Client: Which surface of the target does this minibinder cover?

Consultant: A stretch of strands and an adjoining loop on a PaaI family thioesterase from Prevotella. The structures and binding effects here all come from computation rather than measurement.

Client: The target sequence is: MRKISNPFEGKQGYNCFGCCKDNPIGAHMDFYEDGDDIVSFWKPDGNYQGWVNVLHGGIQATLMDEIAGWVVFRKLQLMGVTSKLEVKYKQPVLTTELQLTLRGRILKQVRNLVTIGVTLENSHGEICTEAMALYYLFDEKKSKENGFVGCHLEGDEILL

The starting binder is: QNFTDEELEEDFEEILEELAAAINNGNSEEAEELFMDFLEEIDDYITDEQFDKLVQAFLRFLQ

Predicted starting complex, target first:
């Protein structure tokens, strides 16, 4: 799998909780392309707990919403908005996990409406949480007006 | 060959019972899949404006 470059880095006002490295309370997610999937590896800690030693469900939802957006950026080269995010919590996620794996892919698209499936796995490969995002796409003009300049794999920009 | 707005309302009303059943069973994924299948089925026969109206109606239905 190959790492995806962050097209928002250095933009004025950019401070996304999910992906901005300069956000001091952010999740600082990185993203990789693996065929049809977008993948992120994330290490939790006690700052993100809900119940003692349990990763807050809202933090899980935030991570899953973020990767759904990156599926759109990378696979569709557009921006959009999450119209609905449905999250199913199948088993607890511990804040002591060595690494979580988030994985997202397009399930279906009709015109500018897209469904995206997301899974969250613990370090033992168990799917702990699932989500489905209903995403409404901007067109190319509106995406550019919102600051989107394209989403490329690391190294492909050098070939431009 | 585009549908009229009345024809679309009738077609959408026909699937509303299946959508409501899926939601009442706690299966929003099934409802979204049914709606996406419906849109795909009629895609060749609807305008962009009709498409947007159906999407907004579905989103309001989910609330």

How do I tell their residues apart?

Consultant: Binder positions run to 63, and any higher number belongs to the target. Each candidate is compared with the parent sequence, meaning the best design so far.

Client: Do M36H, T47I and L59V make the binder less effective?

Consultant: Yes, far less effective, by prediction. In the parent sequence, M36 on helix 2 lies against the target's K108, Q109, V110, L113 and T115, while T47 has a backbone hydrogen bond with R111 and L59 touches S83. Polar histidine may suit the greasy patch around V110 poorly, but no reliable complex emerges, and no single swap can be blamed.

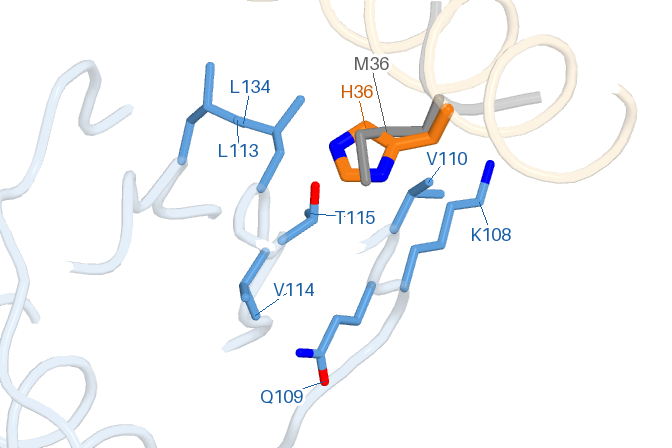
M36H near target V110, L113 and T115, with the old side chain gray, the new one orange and target residues blue. Throughout, dashed lines are the polar contacts of just the one model drawn; only those that persist from model to model count as bonds in the text.

Client: Good or bad for binding: E32A, D37S and E40K?

Consultant: Neither, as modelled, so the parent sequence stays. A32 still touches M132 and removes a negative charge beside the target's E86. However, both salt bridges to K108 go, as do the E29 bridge to K88 and the D52 hydrogen bond to Y136. Reduced repulsion may offset those losses.

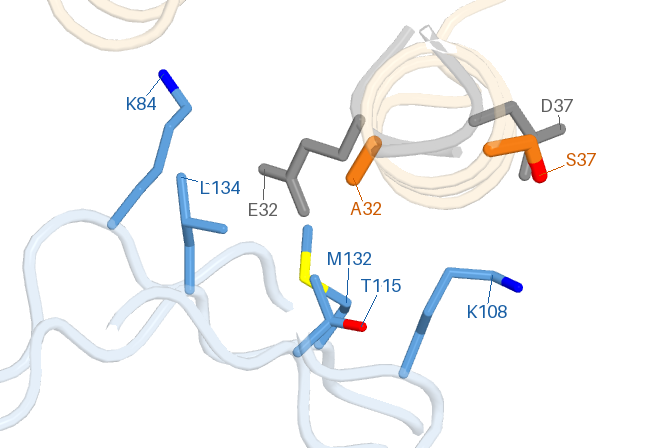
E32A and D37S with target K84, K108 and M132.

Client: Is binding impaired by E33M and M36F?

Consultant: Not at all; predicted binding is enhanced, and both swaps are kept. E33 has no stable partner, whereas M33 reaches K108 and T115. F36 retains methionine's neighbours and adds V114 and L134. Burying more of the strands under nonpolar side chains probably helps, though the two contributions can't be separated.

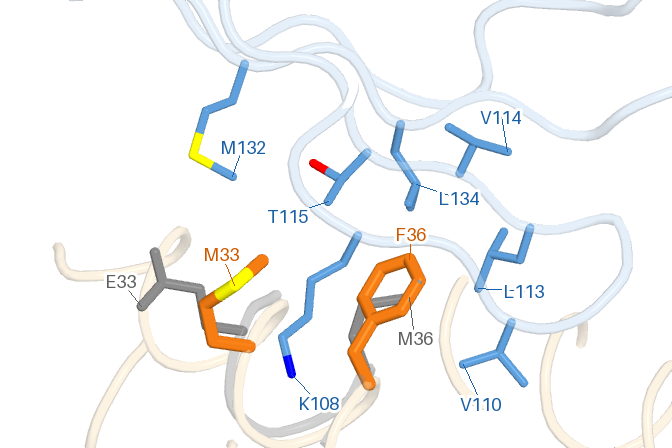
M36F and E33M with target K108, L113, T115 and L134.

Client: True or false: with E29M and E32M, the binder no longer matches the parent sequence.

Consultant: False; it is expected to bind better, and both carry forward. M29 trades a salt bridge to K88 for a spread across E86, V87, E130, A131 and M132. M32 gives up a bridge to K84 and settles against E86 and M132. Uncharged, flexible chains plausibly suit a patch where acidic residues lie beside a methionine.

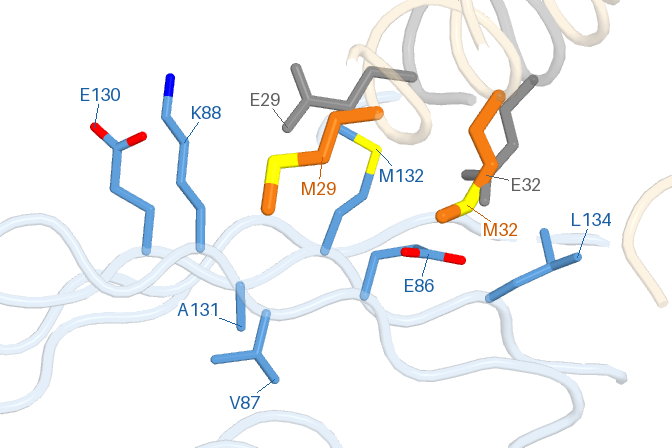
E29M and E32M with target E86, K88, E130 and M132.

Client: What's the binding outcome of F35Y and F36Y?

Consultant: A large predicted reduction, with no dependable placement on the target. In the parent sequence, F35 only grazes L113, while F36 nestles among L113, V114, L134 and their neighbours. Each swap adds a hydroxyl, which could be costly to bury without a hydrogen-bonding partner.

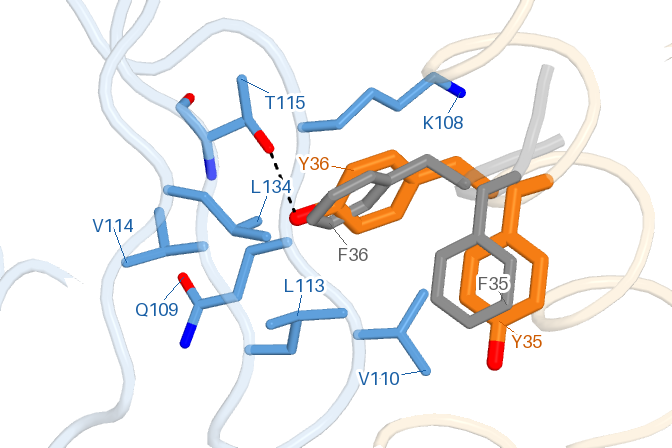
F36Y and F35Y with target L113, V114 and L134.

Client: Do D43E, D48R and L62Y render the binder less effective?

Consultant: Yes, less effective in the model. E43 keeps its backbone hydrogen bond with the target's R111, but neither it nor R48 retains a salt bridge there. Y62 rests on K84 much as leucine does. The likeliest cost is leaving R111 without its acidic partners and putting a positive charge nearby.

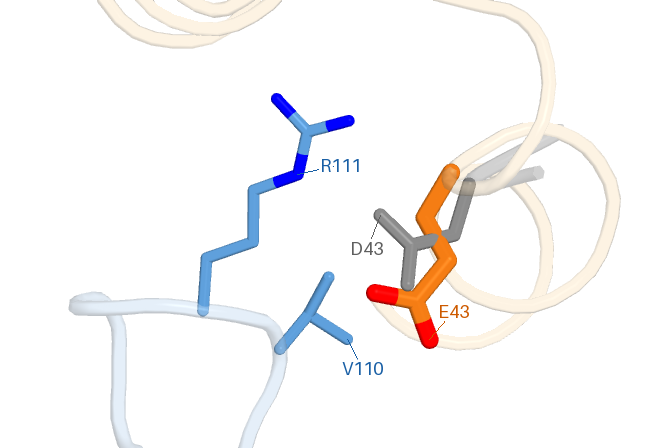
D43E with target V110 and R111.

Client: Are Q56R and L62S good or bad for binding?

Consultant: Neither good nor bad, computationally, and they aren't kept. On helix 3, R56 loses glutamine's faint touch on Y136. S62 replaces leucine's packing against K84 with hydrogen bonds, without a net gain in this candidate.

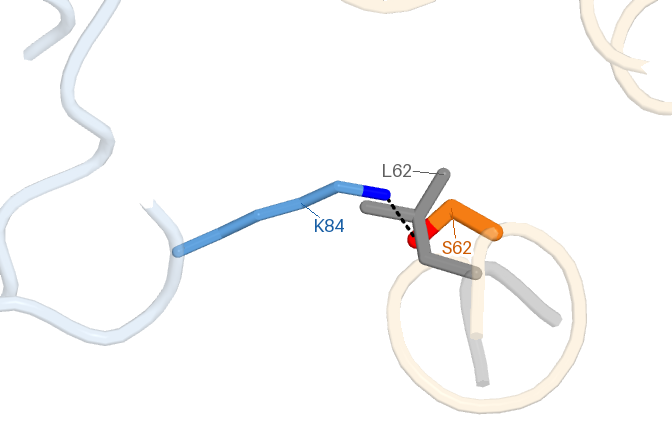
L62S with target K84.

Client: Do M29D and F36M impair binding?

Consultant: No, it's predicted to be preserved, and the parent sequence stands. D29 restores the K88 salt bridge, but covers less surface and puts its charge near the acidic E86. M36 gives up L134 and picks up V110. These gains and losses may cancel.

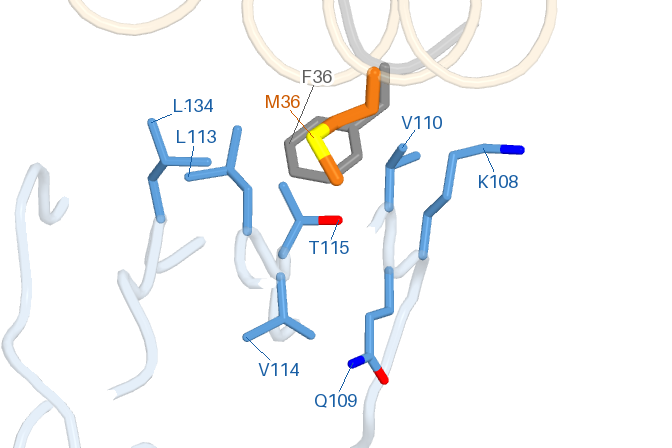
F36M with target V110, L113 and L134.

Client: True or false: with F35V and I46L, the binder falls behind the parent sequence.

Consultant: True, it is modelled to bind much less well. V35 loses a marginal contact with L113, and L46 keeps the backbone hydrogen bond with R111. Elsewhere, contacts shift both ways, which hardly explains so large a drop. The swaps might disturb the binder's own core.

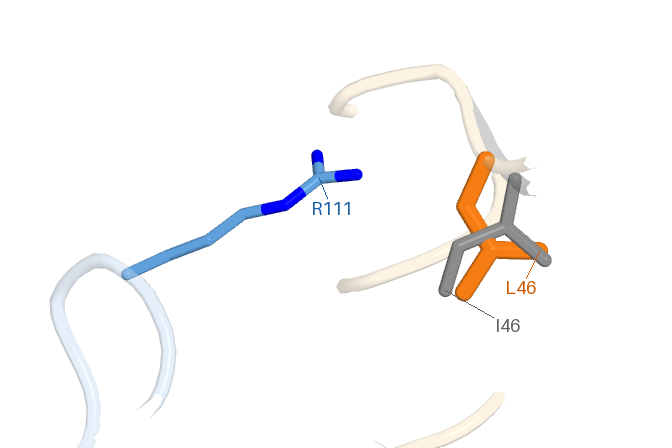
I46L with target R111.

Client: What happens to binding with N2I, S28G and F36M?

Consultant: A computed improvement, and all three join the parent sequence. I2 has no lasting target contact, G28 mostly withdraws from E86, and M36 again exchanges L134 for V110. Elsewhere, E40 now leans on K108, D43 on R111 and F58 on L134, although M33 leaves L107 and K108. The helices may sit better, but no one swap earns the credit.

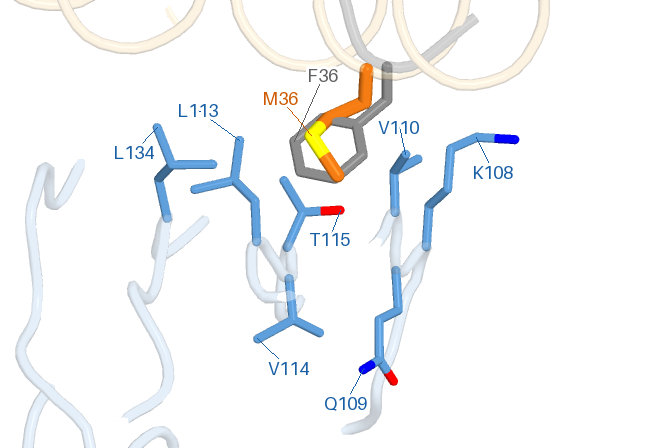
F36M with target K108, V110, L113 and L134.

Client: Is the binder less effective with T47K and L59F?

Consultant: Yes, its predicted binding is weaker. F59 adds L134 to its contact with S83, but K47, in the binder's loop, loses the backbone hydrogen bond with R111. That loss, or a lysine close to an arginine, may outweigh the extra packing.

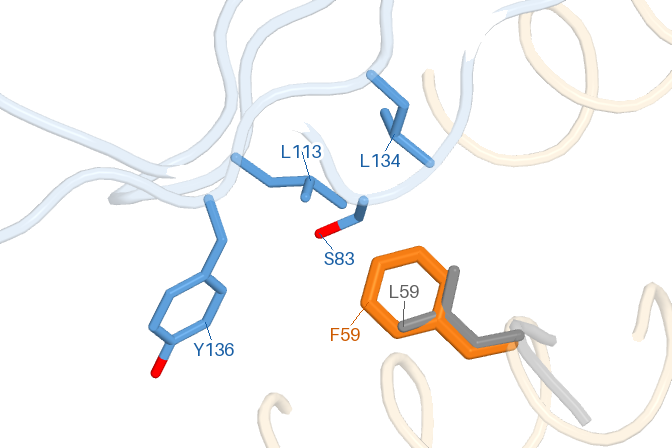
L59F with target S83, L134 and Y136.

Client: Good or bad: M33I and D37E?

Consultant: Neither, the predictions say, so they aren't adopted. I33 meets M132 just as methionine does. The longer E37 drops the salt bridge to K108, suggesting that this bridge is dispensable while E40 supplies another.

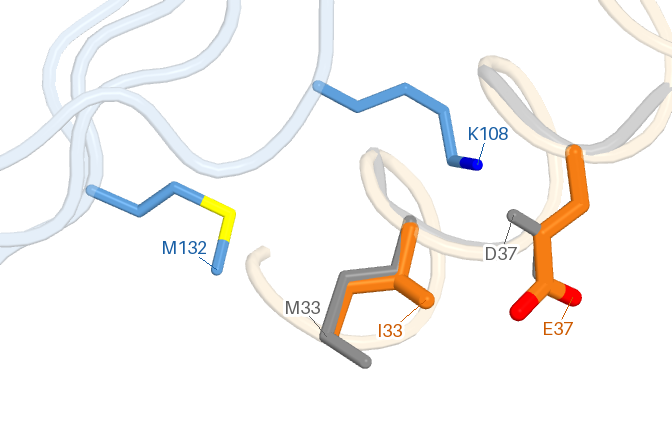
M33I and D37E with target K108 and M132.

Client: Does binding suffer with G28L and F35E?

Consultant: Yes, it's severely impaired in the model. L28 presses on E86 and E35 gains a salt bridge to K84, yet F58 leaves L134 and L59 leaves S83. Since F35 scarcely meets the target, its ring may instead brace the binder's helices, a job that charged glutamate would do poorly.

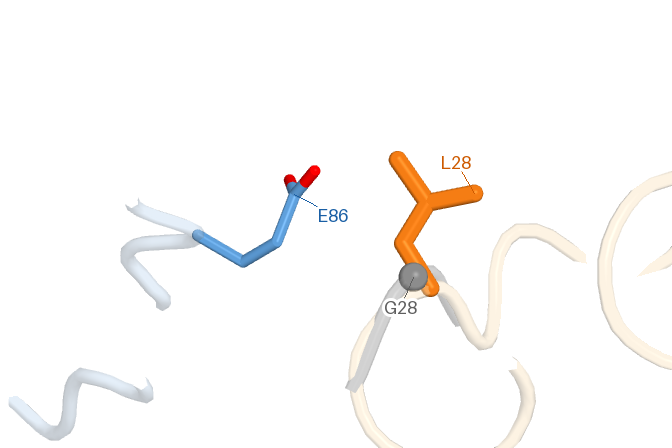
G28L with target E86.

Client: True or false: M32L and F58Y leave the binder weaker than the parent sequence.

Consultant: True, it is expected to bind less well. Branched L32 keeps M132 and L134 and gains T115, but loses E86 and A133. Y58 only brushes L134 and K84, and L59 comes off S83. Either leucine's shorter reach or tyrosine's hydroxyl could loosen the fit.

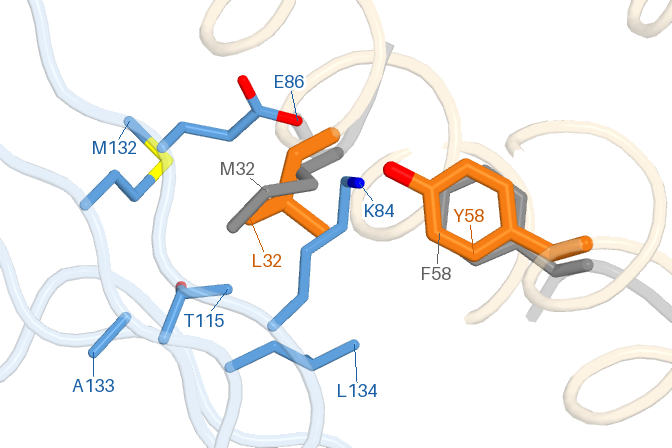
M32L and F58Y with target E86, M132 and L134.

Client: What do E40H and L59W do to binding?

Consultant: They bring a large computed reduction. H40 loses glutamate's salt bridge and close packing with K108. W59 still contacts only S83, while F58 loses L134. The earlier candidate with E40K holds level without that bridge, so tryptophan's bulk is a reasonable suspect, though it isn't isolated.

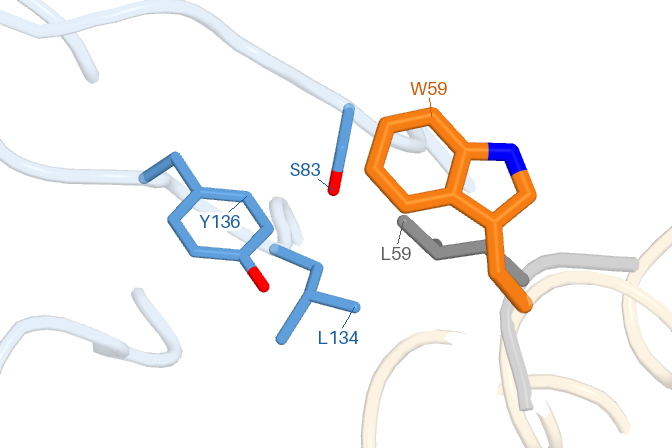
L59W with target S83, L134 and Y136.

Client: Do I46E and F58V make the binder less effective?

Consultant: Yes, much less, according to the prediction. E46 loses the backbone hydrogen bond with R111 and forms no salt bridge despite its charge. The small V58 no longer reaches L134, and L59 and L62 lose S83 and K84. Removing two substantial nonpolar side chains may unseat the loop and helix 3.

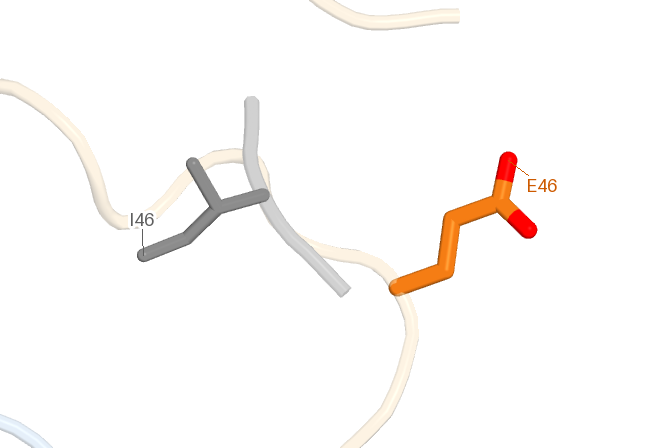
I46E, with the old binder laid onto the new pose and no target residue near enough to draw.

Client: Is binding impaired by A22Y and L62S?

Consultant: No; modelled binding is enhanced, and both are kept. S62 again hydrogen-bonds with K84, and M32 gains T115. Y22, on helix 1, has no consistent target contact. Because L62S gives no gain alongside Q56R in an earlier parent sequence, the benefit may depend on context or on an indirect effect of Y22.

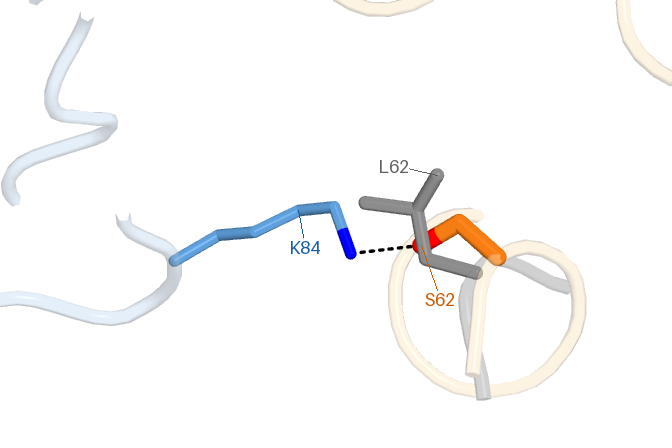
L62S beside target K84.

Client: Which design comes out best overall?

Consultant: That one, which is predicted to bind far better than the start. It carries N2I, A22Y, S28G, E29M, E32M, E33M and L62S, with position 36 back at methionine.

Its sequence is: QIFTDEELEEDFEEILEELAAYINNGNGMEAMMLFMDFLEEIDDYITDEQFDKLVQAFLRFSQ

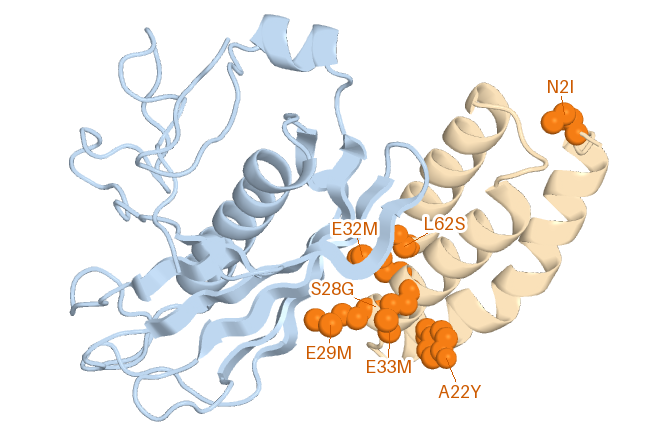
The whole final complex, with the target pale blue, the binder pale orange and side chains that differ from the start as orange spheres.

Client: So what does this target want from a binder?

Consultant: The predictions favor nonpolar coverage of the strands, with polar partners for the basic residues nearby. On helix 2, that means methionines at 29 and 32 around the target's E86 and M132, methionine or isoleucine at 33, and methionine or phenylalanine at 36 against L113. The target's R111 is best served by aspartates at 43 and 48 and by backbone hydrogen bonds with I46 and T47, whereas the salt bridges to K108 look more negotiable. On helix 3, F51, V55, F58 and L59 cover L113, Y136, L134 and S83, and serine at 62 can pair with K84.

The swaps come in groups, so lessons about single positions remain inferences. Still, the predictions favor keeping F35, I46 and F58, and avoiding polar rings at 36, large aromatics at 59 and positive charges near R111.